# Building a Minibinder Against an M48 Family Metallopeptidase

What does a binder meet on this target? A tyrosine stands out, set on a helix crowded with lysines, so the surface there is aromatic, greasy and positively charged at once. The target is an M48 family metallopeptidase from an uncultured Clostridium species, and the binder is a 91-residue minibinder. Nothing here has been tested at the bench: the structures and the outcomes alike are computed.

Target sequence: MIESNEEYVRLYRVYIEIHVKDKNNTAKKQELLKKWYQEKVKKKFAELVHEYEQIVKEDVNNIRVITMQTRWGSCNVESGNINLNLELIKKPRYCIEYVILHELAHLKYPNHNKQFWDYMSVHMPNWEWRKNKLESIN

Starting design: EVVVTMEVDDNMTQEEFVEALFKFAEAFAEEARKEKNKKIKRRLRRLHRKTLKLAKELARIVKKGGYEDKEDLENFILILIYKLETDDDDQ

The predicted pose of the binder on its target:
Amino acid sequence: MIESNEEYVRLYRVYIEIHVKDKNNTAKKQELLKKWYQEKVKKKFAELVHEYEQIVKEDVNNIRVITMQTRWGSCNVESGNINLNLELIKKPRYCIEYVILHELAHLKYPNHNKQFWDYMSVHMPNWEWRKNKLESIN
Amino acid sequence: EVVVTMEVDDNMTQEEFVEALFKFAEAFAEEARKEKNKKIKRRLRRLHRKTLKLAKELARIVKKGGYEDKEDLENFILILIYKLETDDDDQ
């Protein structure tokens, strides 16, 4: 099928073109670009959160992707909301998964006690290795 | 208008993508040296610096035990497009 061949070629080779002009983008275009980026990142994180919700049988109320200064994620136990740092997208998938599970675990164990870490170990036996990688890659 | 192009193949390894990114960064610098329009030259130099910074950042991660999955390549492309299309100044 000719259409199949055309689609196959596009899937195997992509060109990134940067068009450099003598005018800056408008403030409106910059805002739209930022929103586009944040929505793409949120979609990728939501897919991983959904996977881990199924594994641990917890329900996340809402996911927010925001810039954070001092942490990779947070959990509001009362609302069931989790926040994920926008910069996390730059990390390997196994680091992103660690942060997601860590915040999901807070829905059941609010404090970093033995129960919390035992829970982490059940669902992600190598969590300590992933945590160390996340902190060393920075 | 100046157009600088990078080819991406979905069969690329992460190391090959990083190498291509360094070449992309150099392409901006090469075009900047040839460019007579001061505004375009300045923008090309900014794109060179942004691309090079990203290439170094990703190279470090790849060398340290790296990304496990070719799906992370899509994330690199997303980050690259955002960084190069925004006018923000990281100085």

How does the starting design sit on that surface? The tyrosine is target Tyr37, flanked by Lys34, Lys40 and Lys44, and the binder's third helix lies against it. The binder's first strand pairs, backbone to backbone, with the target strand running from Val14 to Val20. Its other two helices cover target Ile18, Val20 and the chain end near Ile137. The starting design is the first working design, and a mutation is carried forward only when the new design outranks the working one.

## Asp9Gly with Leu78Arg

What happens when Asp9, at the end of the binder's first strand, becomes glycine and Leu78, on its third helix, becomes arginine? The pair is strongly disfavored by the calculation, and the starting design stays in place. Leu78 packs on target Trp36, Tyr37, Lys40 and Lys44, while Asp9 only grazes Tyr12. With both mutations the model finds no dependable placement, so there are no new contacts to read. Arginine probably suits a lysine-lined patch poorly because like charges repel, but the two changes are not separated.

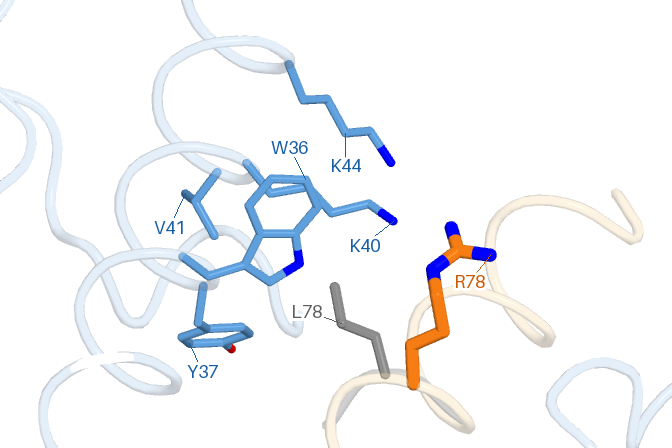
Close-up of Leu78Arg, with the old side chain in gray, the new one in orange and target residues Trp36, Tyr37, Lys40, Val41 and Lys44 in blue. Each close-up shows one of several predicted models, with close polar atoms joined by dashes; a bond that most other predictions lack is treated as absent in the text.

## Glu1Asn

Can the binder's first residue, a glutamate in the loop before the strand, be swapped for asparagine? The mutation is computed to be unfavorable, and the starting design is kept. Glu1 hydrogen-bonds to target His19 and packs on Lys21. Asn1 leaves the complex without a trustworthy pose. A likely factor is the lost negative charge, which suits a neighboring lysine better than a neutral amide does.

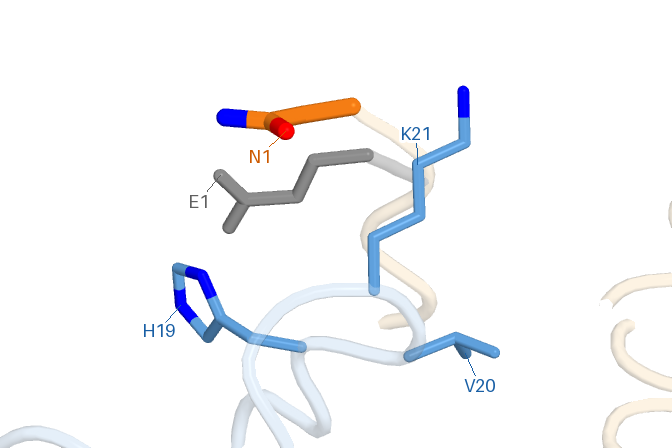
Close-up of Glu1Asn beside target residues His19, Val20 and Lys21.

## Asn75Met

Does a greasy side chain work at Asn75, on the binder's third helix? Asn75Met is far inferior by the score, and the working design does not change. Asn75 hydrogen-bonds to target Lys44 and packs on both Lys44 and Ile89. With methionine, no pose is reliable enough to interpret. Methionine could still touch Ile89 but cannot offer Lys44 a hydrogen bond, which may be why the polar residue is preferred.

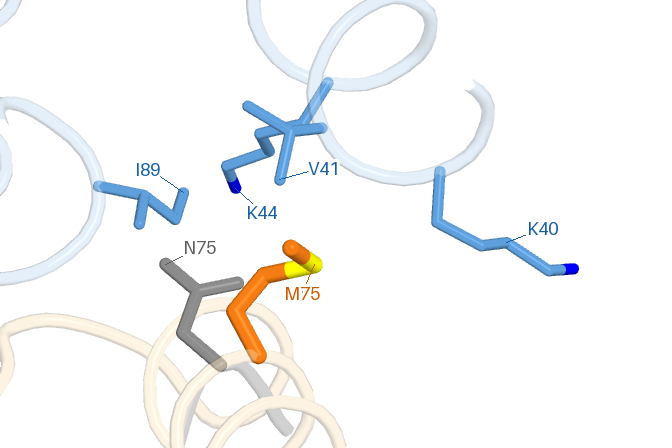
Close-up of Asn75Met with target residues Lys40, Val41, Lys44 and Ile89.

## Arg43Met with Asp87Phe

What if Arg43, on the second helix, becomes methionine while Asp87, in the loop after the third helix, becomes phenylalanine? This design is expected to be a much weaker binder, so the starting design still stands. Arg43 packs on target Val20 and Asn24, and its side chain hydrogen-bonds to Asn24 and to the backbone of Lys21. Asp87 contacts Gln30, partly through a backbone hydrogen bond. The variant has no well-defined pose. Losing the arginine's polar reach is a plausible cost, though the share of each mutation is unknown.

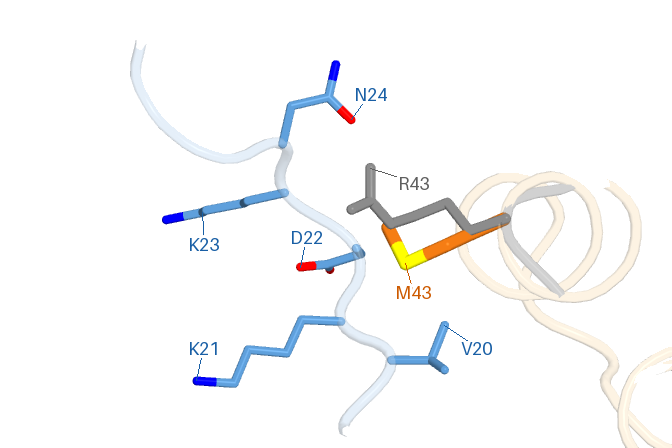
Close-up of Arg43Met, the variant laid onto the earlier design's pose, with target residues Val20, Lys21, Asp22, Lys23 and Asn24.

## Ile79His

How does histidine fare in place of Ile79, on the third helix? It is favored by the calculation, and the design carrying Ile79His becomes the working design. Ile79 packs on target Ile89 and Lys90. His79 keeps both contacts, adds packing on Tyr37, and hydrogen-bonds to Tyr37 and Glu87. Elsewhere, Glu57 and Asp72 gain salt bridges with Lys90 and Arg93, while some packing on Trp36 and Leu33 is lost. A ring that is both aromatic and polar seems to match this mixed patch better than a purely greasy chain.

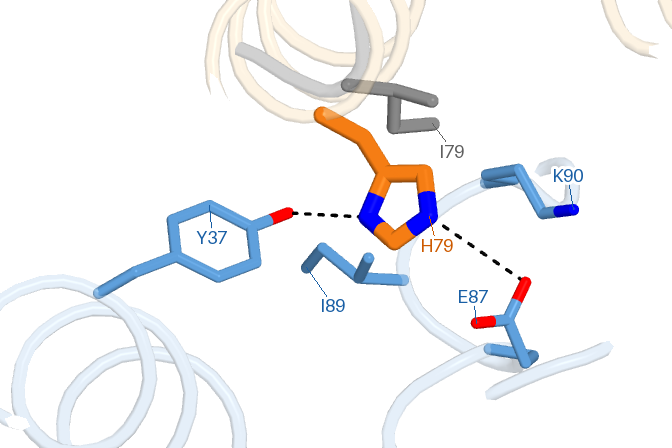
Close-up of Ile79His with target residues Tyr37, Glu87, Ile89 and Lys90.

## Ile40Glu with Arg43Glu

Would two glutamates on the second helix suit the target's lysines, Lys21 and Lys23? The double mutation is predicted to diminish binding, and the His79 design remains the one to beat. Ile40 packs on target Lys21 and Asp22; Glu40 holds only Lys21. Arg43 packs on Val20, Lys23 and Asn24 and hydrogen-bonds to the backbone of Lys21, whereas Glu43 just brushes Val20. Target Asp22 sits in the same turn, so added negative charge may be unwelcome there. Which glutamate costs more is not resolved.

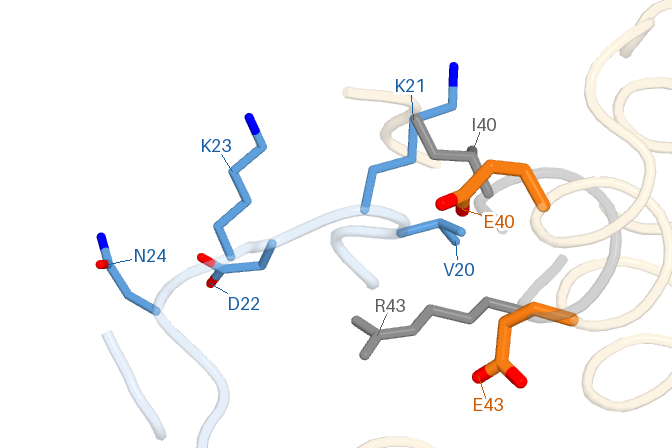
Close-up of Arg43Glu and Ile40Glu with target residues Val20, Lys21, Asp22, Lys23 and Asn24.

## Arg43Leu with Leu84Met

Could leucine serve at position 43 if Leu84, on the third helix, becomes methionine too? The calculation puts this design far below the working one, so it is set aside. Leu43 keeps its packing on target Val20 but loses Lys23, Asn24 and the hydrogen bond to the backbone of Lys21. Met84 still packs on Ile18, as Leu84 does. Farther off, Glu71 and Asp72 lose their salt bridges with Arg93. The missing polar contacts at position 43 offer a reasonable explanation, but the mutations are tested only together.

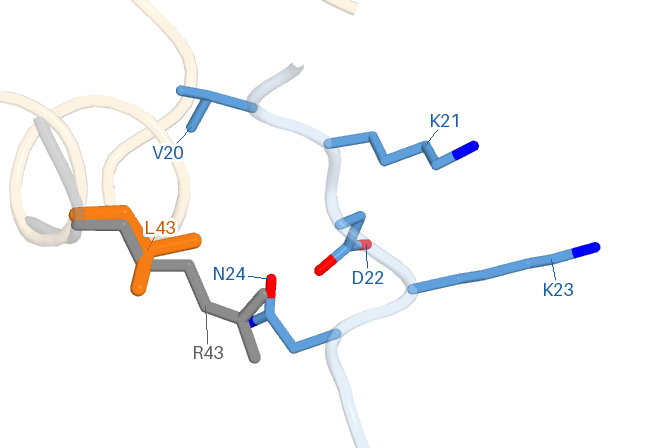
Close-up of Arg43Leu with target residues Val20, Lys21, Asp22, Lys23 and Asn24.

## Glu71Leu

Does Glu71, near the start of the third helix, need its charge? Glu71Leu is predicted to diminish binding by a large margin, and the working design holds. Glu71 forms a salt bridge with target Arg93, while Leu71 hardly meets that residue. Asp72 loses its own salt bridge with Arg93, and His79 loses its packing on Tyr37 and its hydrogen bond to Glu87. Leu78 does gain packing on Trp36 and Lys44. An uncharged side chain facing an arginine is a likely part of the problem.

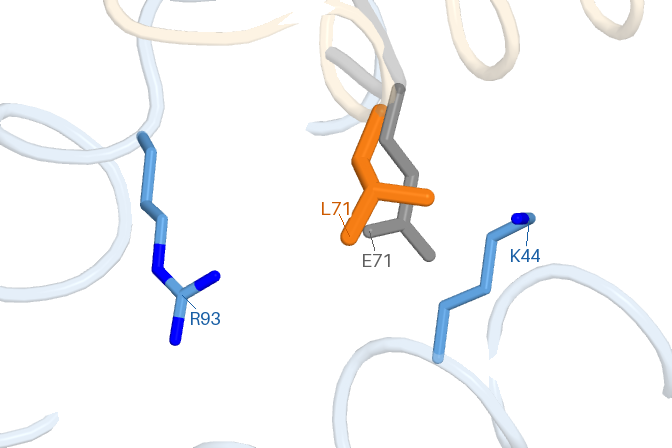
Close-up of Glu71Leu with target residues Lys44 and Arg93.

## Asp72His

What about the next residue along, Asp72, changed to histidine? The score hardly moves, so this mutation is neither favored nor disfavored, and the working design is retained. Asp72 packs on target Arg93 and forms a salt bridge with it; His72 keeps only the packing. Glu71 loses its salt bridge to Arg93 as well. In return, Glu68 packs on Arg93, and its side chain hydrogen-bonds to the backbone of Tyr94. These new contacts may offset the lost ones. The result also suggests that a missing salt bridge at Arg93 is not, by itself, enough to explain the large drop with Leu71.

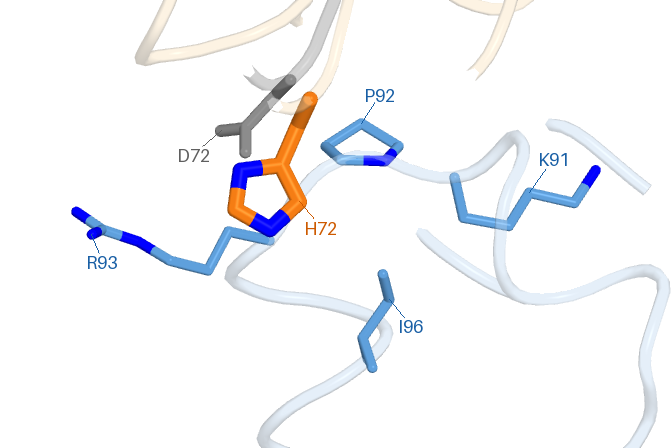
Close-up of Asp72His with target residues Lys91, Pro92, Arg93 and Ile96.

## Phe24Tyr

Is there room for a hydroxyl on Phe24, on the binder's first helix? Phe24Tyr is expected to be a weaker binder, and the working design carries on. Phe24 packs on target Ile16 and Ile18, but Tyr24 has no lasting contact with the target. Val8 also loses its packing on Ile16, and Lys39 and Ile40 lose theirs on Asp22. The two side chains differ only by a polar group, which probably sits poorly against two isoleucines.

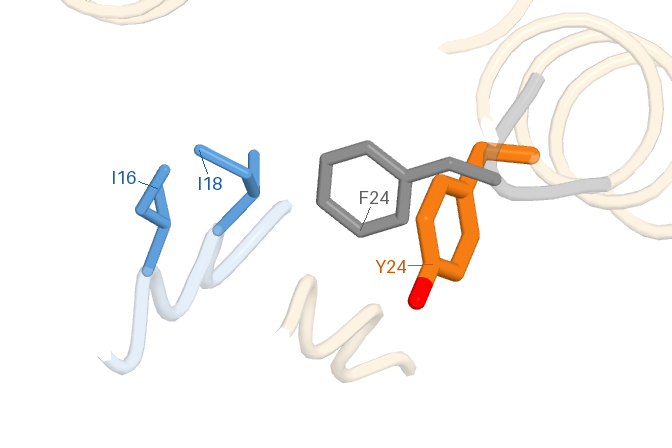
Close-up of Phe24Tyr with target residues Ile16 and Ile18.

## Leu47Pro

Can a proline be tolerated at Leu47, within the second helix? By the score it is about level with the working design, which therefore stays. Leu47 lies at the fringe of target Ile18 and Val20, and Pro47 only skims Val20. Arg43 shifts its hydrogen bond from the backbone of Lys21 to that of Asp22, while Glu7 and Ile40 each lose a packing contact. Proline usually disturbs helices, so the neutral result is surprising, and the contacts do not account for it.

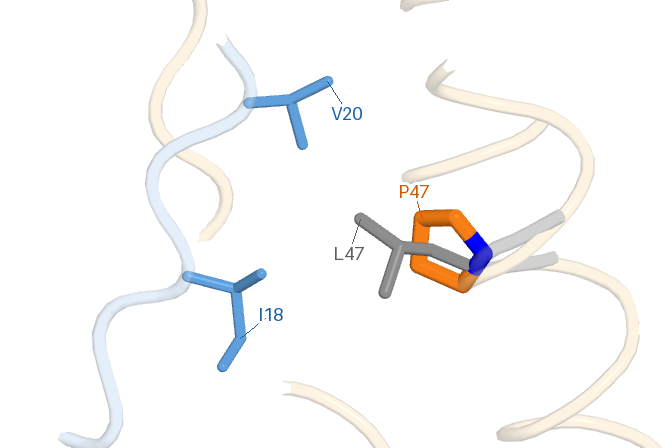
Close-up of Leu47Pro with target residues Ile18 and Val20.

## Asp87Glu

Does a longer acid help at Asp87, in the loop after the third helix? It makes no real difference to the computed ranking, and the working design keeps its place. Asp87 makes a backbone hydrogen bond to target Gln30. Glu87 retains it, packs on Asn24 and Gln30, and reaches the backbone of Asn25 with its side chain. Meanwhile Glu85 loses its backbone hydrogen bond to Asn25. The gains and the loss may roughly cancel.

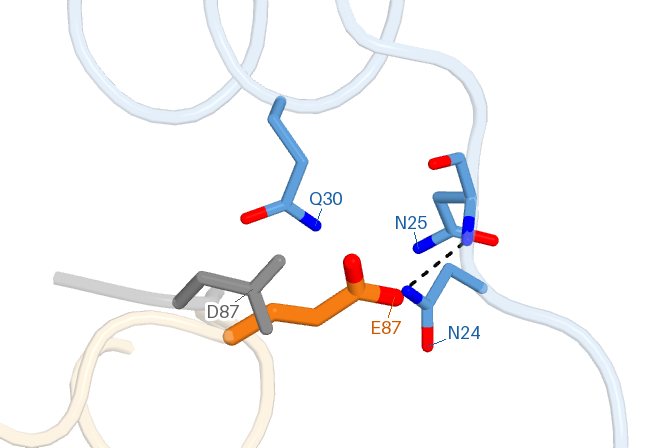
Close-up of Asp87Glu with target residues Asn24, Asn25 and Gln30.

## Thr5Tyr with Arg60Trp

Do two large aromatics help, one at Thr5 on the first strand and one at Arg60 on the second helix? The pair is inferior by the score, so the working design is unchanged. Tyr5 packs on target Tyr15 and Glu17, just as Thr5 does. Arg60 hydrogen-bonds to the backbone of Ile137, and Trp60 packs on Ile137 instead. Asp10 loses its backbone pairing with Tyr12. Bulk at position 5 brings no new partner, which hints at little to gain there, but neither mutation can be blamed alone.

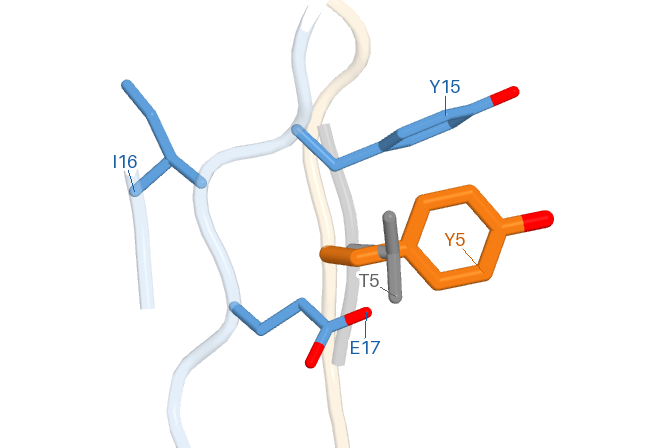
Close-up of Thr5Tyr with target residues Tyr15, Ile16 and Glu17.

## Asp10Ser with Glu57Lys

What follows when Asp10, in the loop after the first strand, becomes serine and Glu57, on the second helix, becomes lysine? The combination is computed to be highly unfavorable, and the working design survives. Ser10 keeps the backbone pairing with target Tyr12 but trades packing on Leu11 for packing on Tyr12. Glu57 forms a salt bridge with Lys90, whereas Lys57 sets a second positive charge beside it. That repulsion is a likely contributor, although the pairing leaves its weight uncertain.

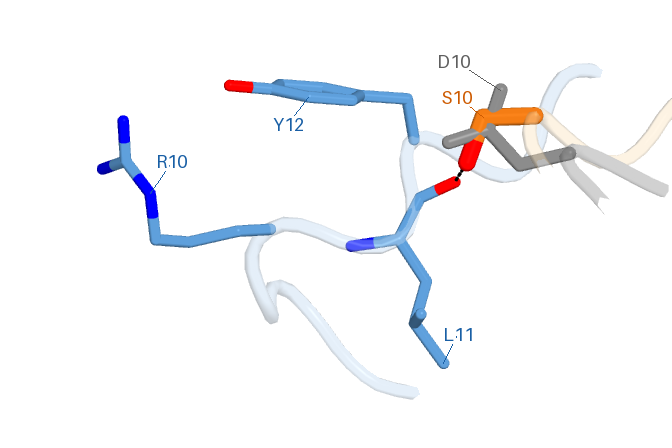
Close-up of Asp10Ser with target residues Arg10, Leu11 and Tyr12.

## Glu7Trp

Can tryptophan stand in for Glu7, on the first strand? The two designs are nearly tied in the calculation, so the working design stays. Glu7 packs on target Arg13 and Tyr15 and forms a salt bridge with Arg13. Trp7 gives up the salt bridge but packs on the same two residues. Broad aromatic contact may compensate for the missing charge.

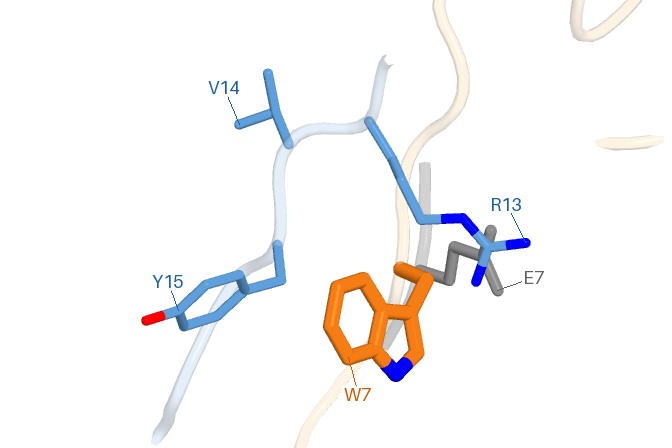
Close-up of Glu7Trp with target residues Arg13, Val14 and Tyr15.

## Thr86Leu

What does leucine do at Thr86, in the loop just after the third helix? It is predicted to boost binding, and Thr86Leu joins Ile79His in the working design. Both Thr86 and Leu86 pack on target Leu33 and Lys34. With leucine, Tyr82 also packs on Leu33, and Glu85 moves its backbone hydrogen bond from Asn25 to Gln30. The larger, greasier side chain is probably a better match for Leu33.

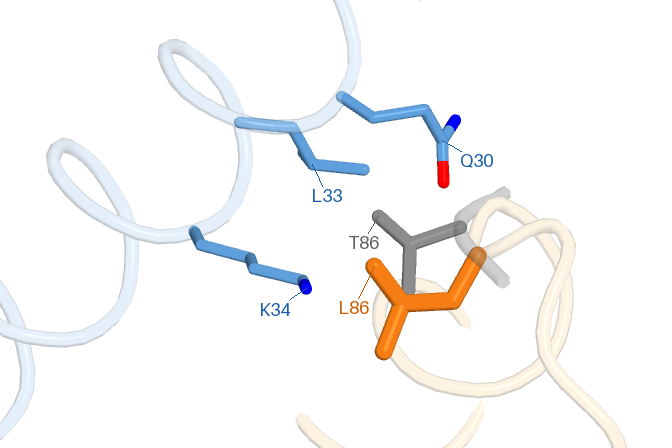
Close-up of Thr86Leu with target residues Gln30, Leu33 and Lys34.

## His79Phe

Is it the ring or the hydrogen bonding that matters at position 79? Phenylalanine scores about the same as histidine, so the working design keeps His79. His79 packs on target Tyr37, Ile89 and Lys90 and hydrogen-bonds to Tyr37 and Glu87. Phe79 loses those hydrogen bonds but packs on all four residues. Lys83 also loses a salt bridge with Glu87. Aromatic packing may therefore matter at least as much here as polar contact.

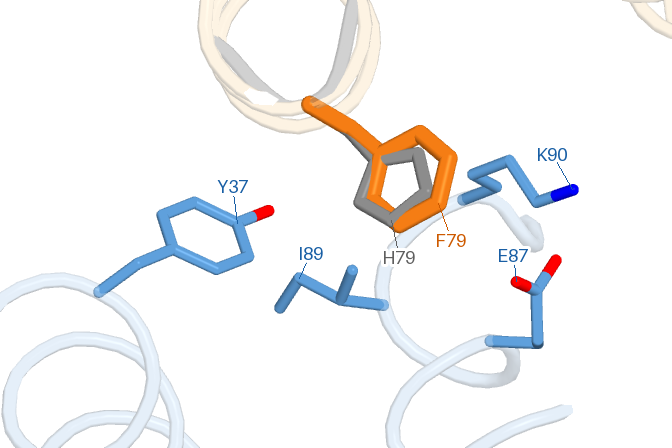
Close-up of His79Phe with target residues Tyr37, Glu87, Ile89 and Lys90.

## Phe28Ala with Leu54Trp

What if Phe28, on the first helix, shrinks to alanine while Leu54, on the second, grows to tryptophan? The design is expected to be a far weaker binder, and the working design remains. Phe28 packs on target Ile18, and Leu54 has only a marginal contact with Lys90. The variant gives no pose firm enough to describe. Alanine is too small to replace a phenyl ring against Ile18, which may explain some of the loss, but the effect of Trp54 is not isolated.

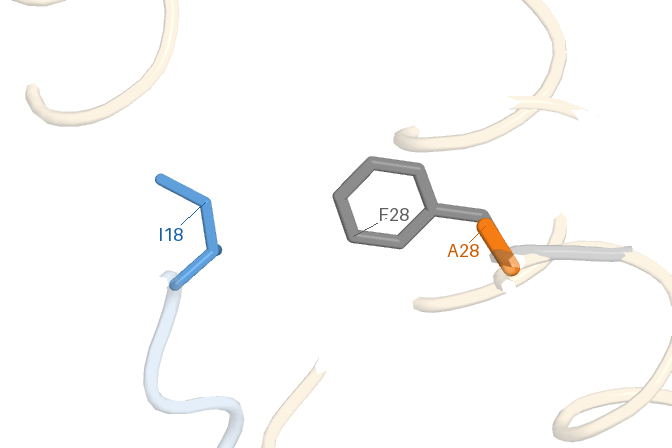
Close-up of Phe28Ala, the variant laid onto the earlier design's pose, with target residue Ile18.

## Arg60Leu with Lys64Asn

Can the second helix give up two positive charges, with Arg60 becoming leucine and Lys64 asparagine? The pair is superior by the score, and both mutations enter the working design. Arg60 hydrogen-bonds to the backbone of target Ile137, while Leu60 packs on that residue. Asn64 keeps the backbone hydrogen bond to Lys133 and the packing on Ile137 but drops Ser136. Greasy contact between Leu60 and Ile137 may help, yet Trp60 also packs there in a disfavored pair, so the size of the side chain or the partner mutation could matter too.

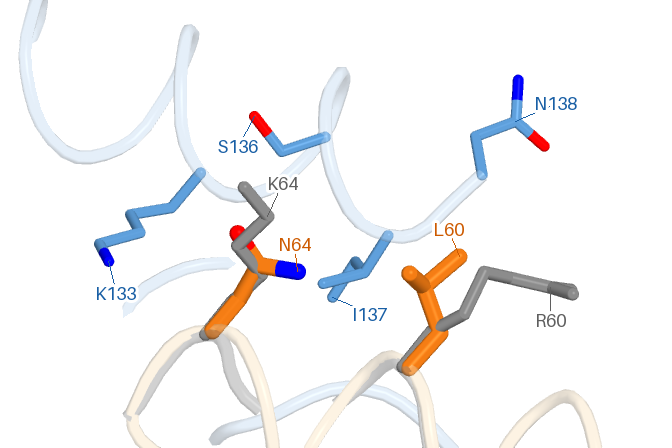
Close-up of Lys64Asn and Arg60Leu with target residues Lys133, Ser136, Ile137 and Asn138.

## The Final Design

Which design ends up on top? It is the one that combines Ile79His, Thr86Leu, Arg60Leu and Lys64Asn, and it is far superior by the score to the starting design.

Final design: EVVVTMEVDDNMTQEEFVEALFKFAEAFAEEARKEKNKKIKRRLRRLHRKTLKLAKELALIVKNGGYEDKEDLENFILHLIYKLELDDDDQ

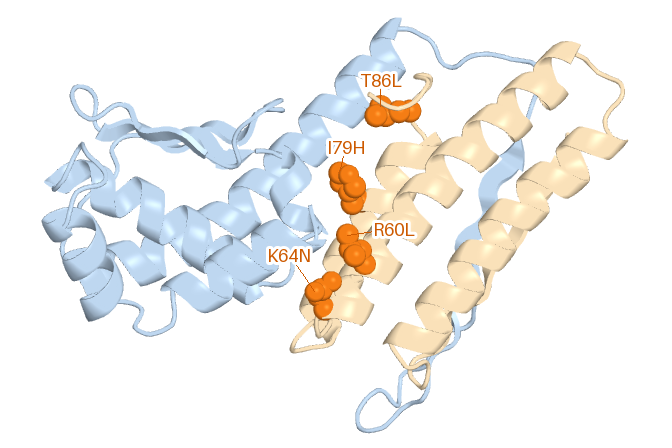
The whole final complex, with the target in pale blue, the binder in pale orange and the side chains that differ from the start as orange spheres.

## What This Target Wants From a Binder

Where does the predicted interface get its strength? The predictions favor an aromatic residue at position 79, facing target Tyr37, Ile89 and Lys90: histidine outranks isoleucine, and phenylalanine matches it. They favor leucine over threonine at position 86, against Leu33 and Lys34. On the first helix, Phe24 is preferred to tyrosine beside Ile16 and Ile18, and Phe28 probably needs its bulk.

Where is polarity or charge wanted? Glu1, Asn75 and Glu71 each do better than the single replacement tried, near Lys21, Lys44 and Arg93 respectively. Arg43 looks valuable around Lys21 to Asn24, since methionine, glutamate and leucine all fare worse, though always alongside a second mutation. Leucine at 60 with asparagine at 64 is favored as a pair near Ile137.

What is best avoided? Added positive charge facing the target's lysines looks risky, as Arg78 and Lys57 both appear in strongly disfavored pairs. Greasy replacements at positions 71 and 75 are also disfavored.

Where is there freedom? Positions 7, 47, 72 and 87 each accept the one change tried with little predicted effect. The backbone pairing between the binder's first strand and the target's strand persists in the final design, but no mutation tests it directly.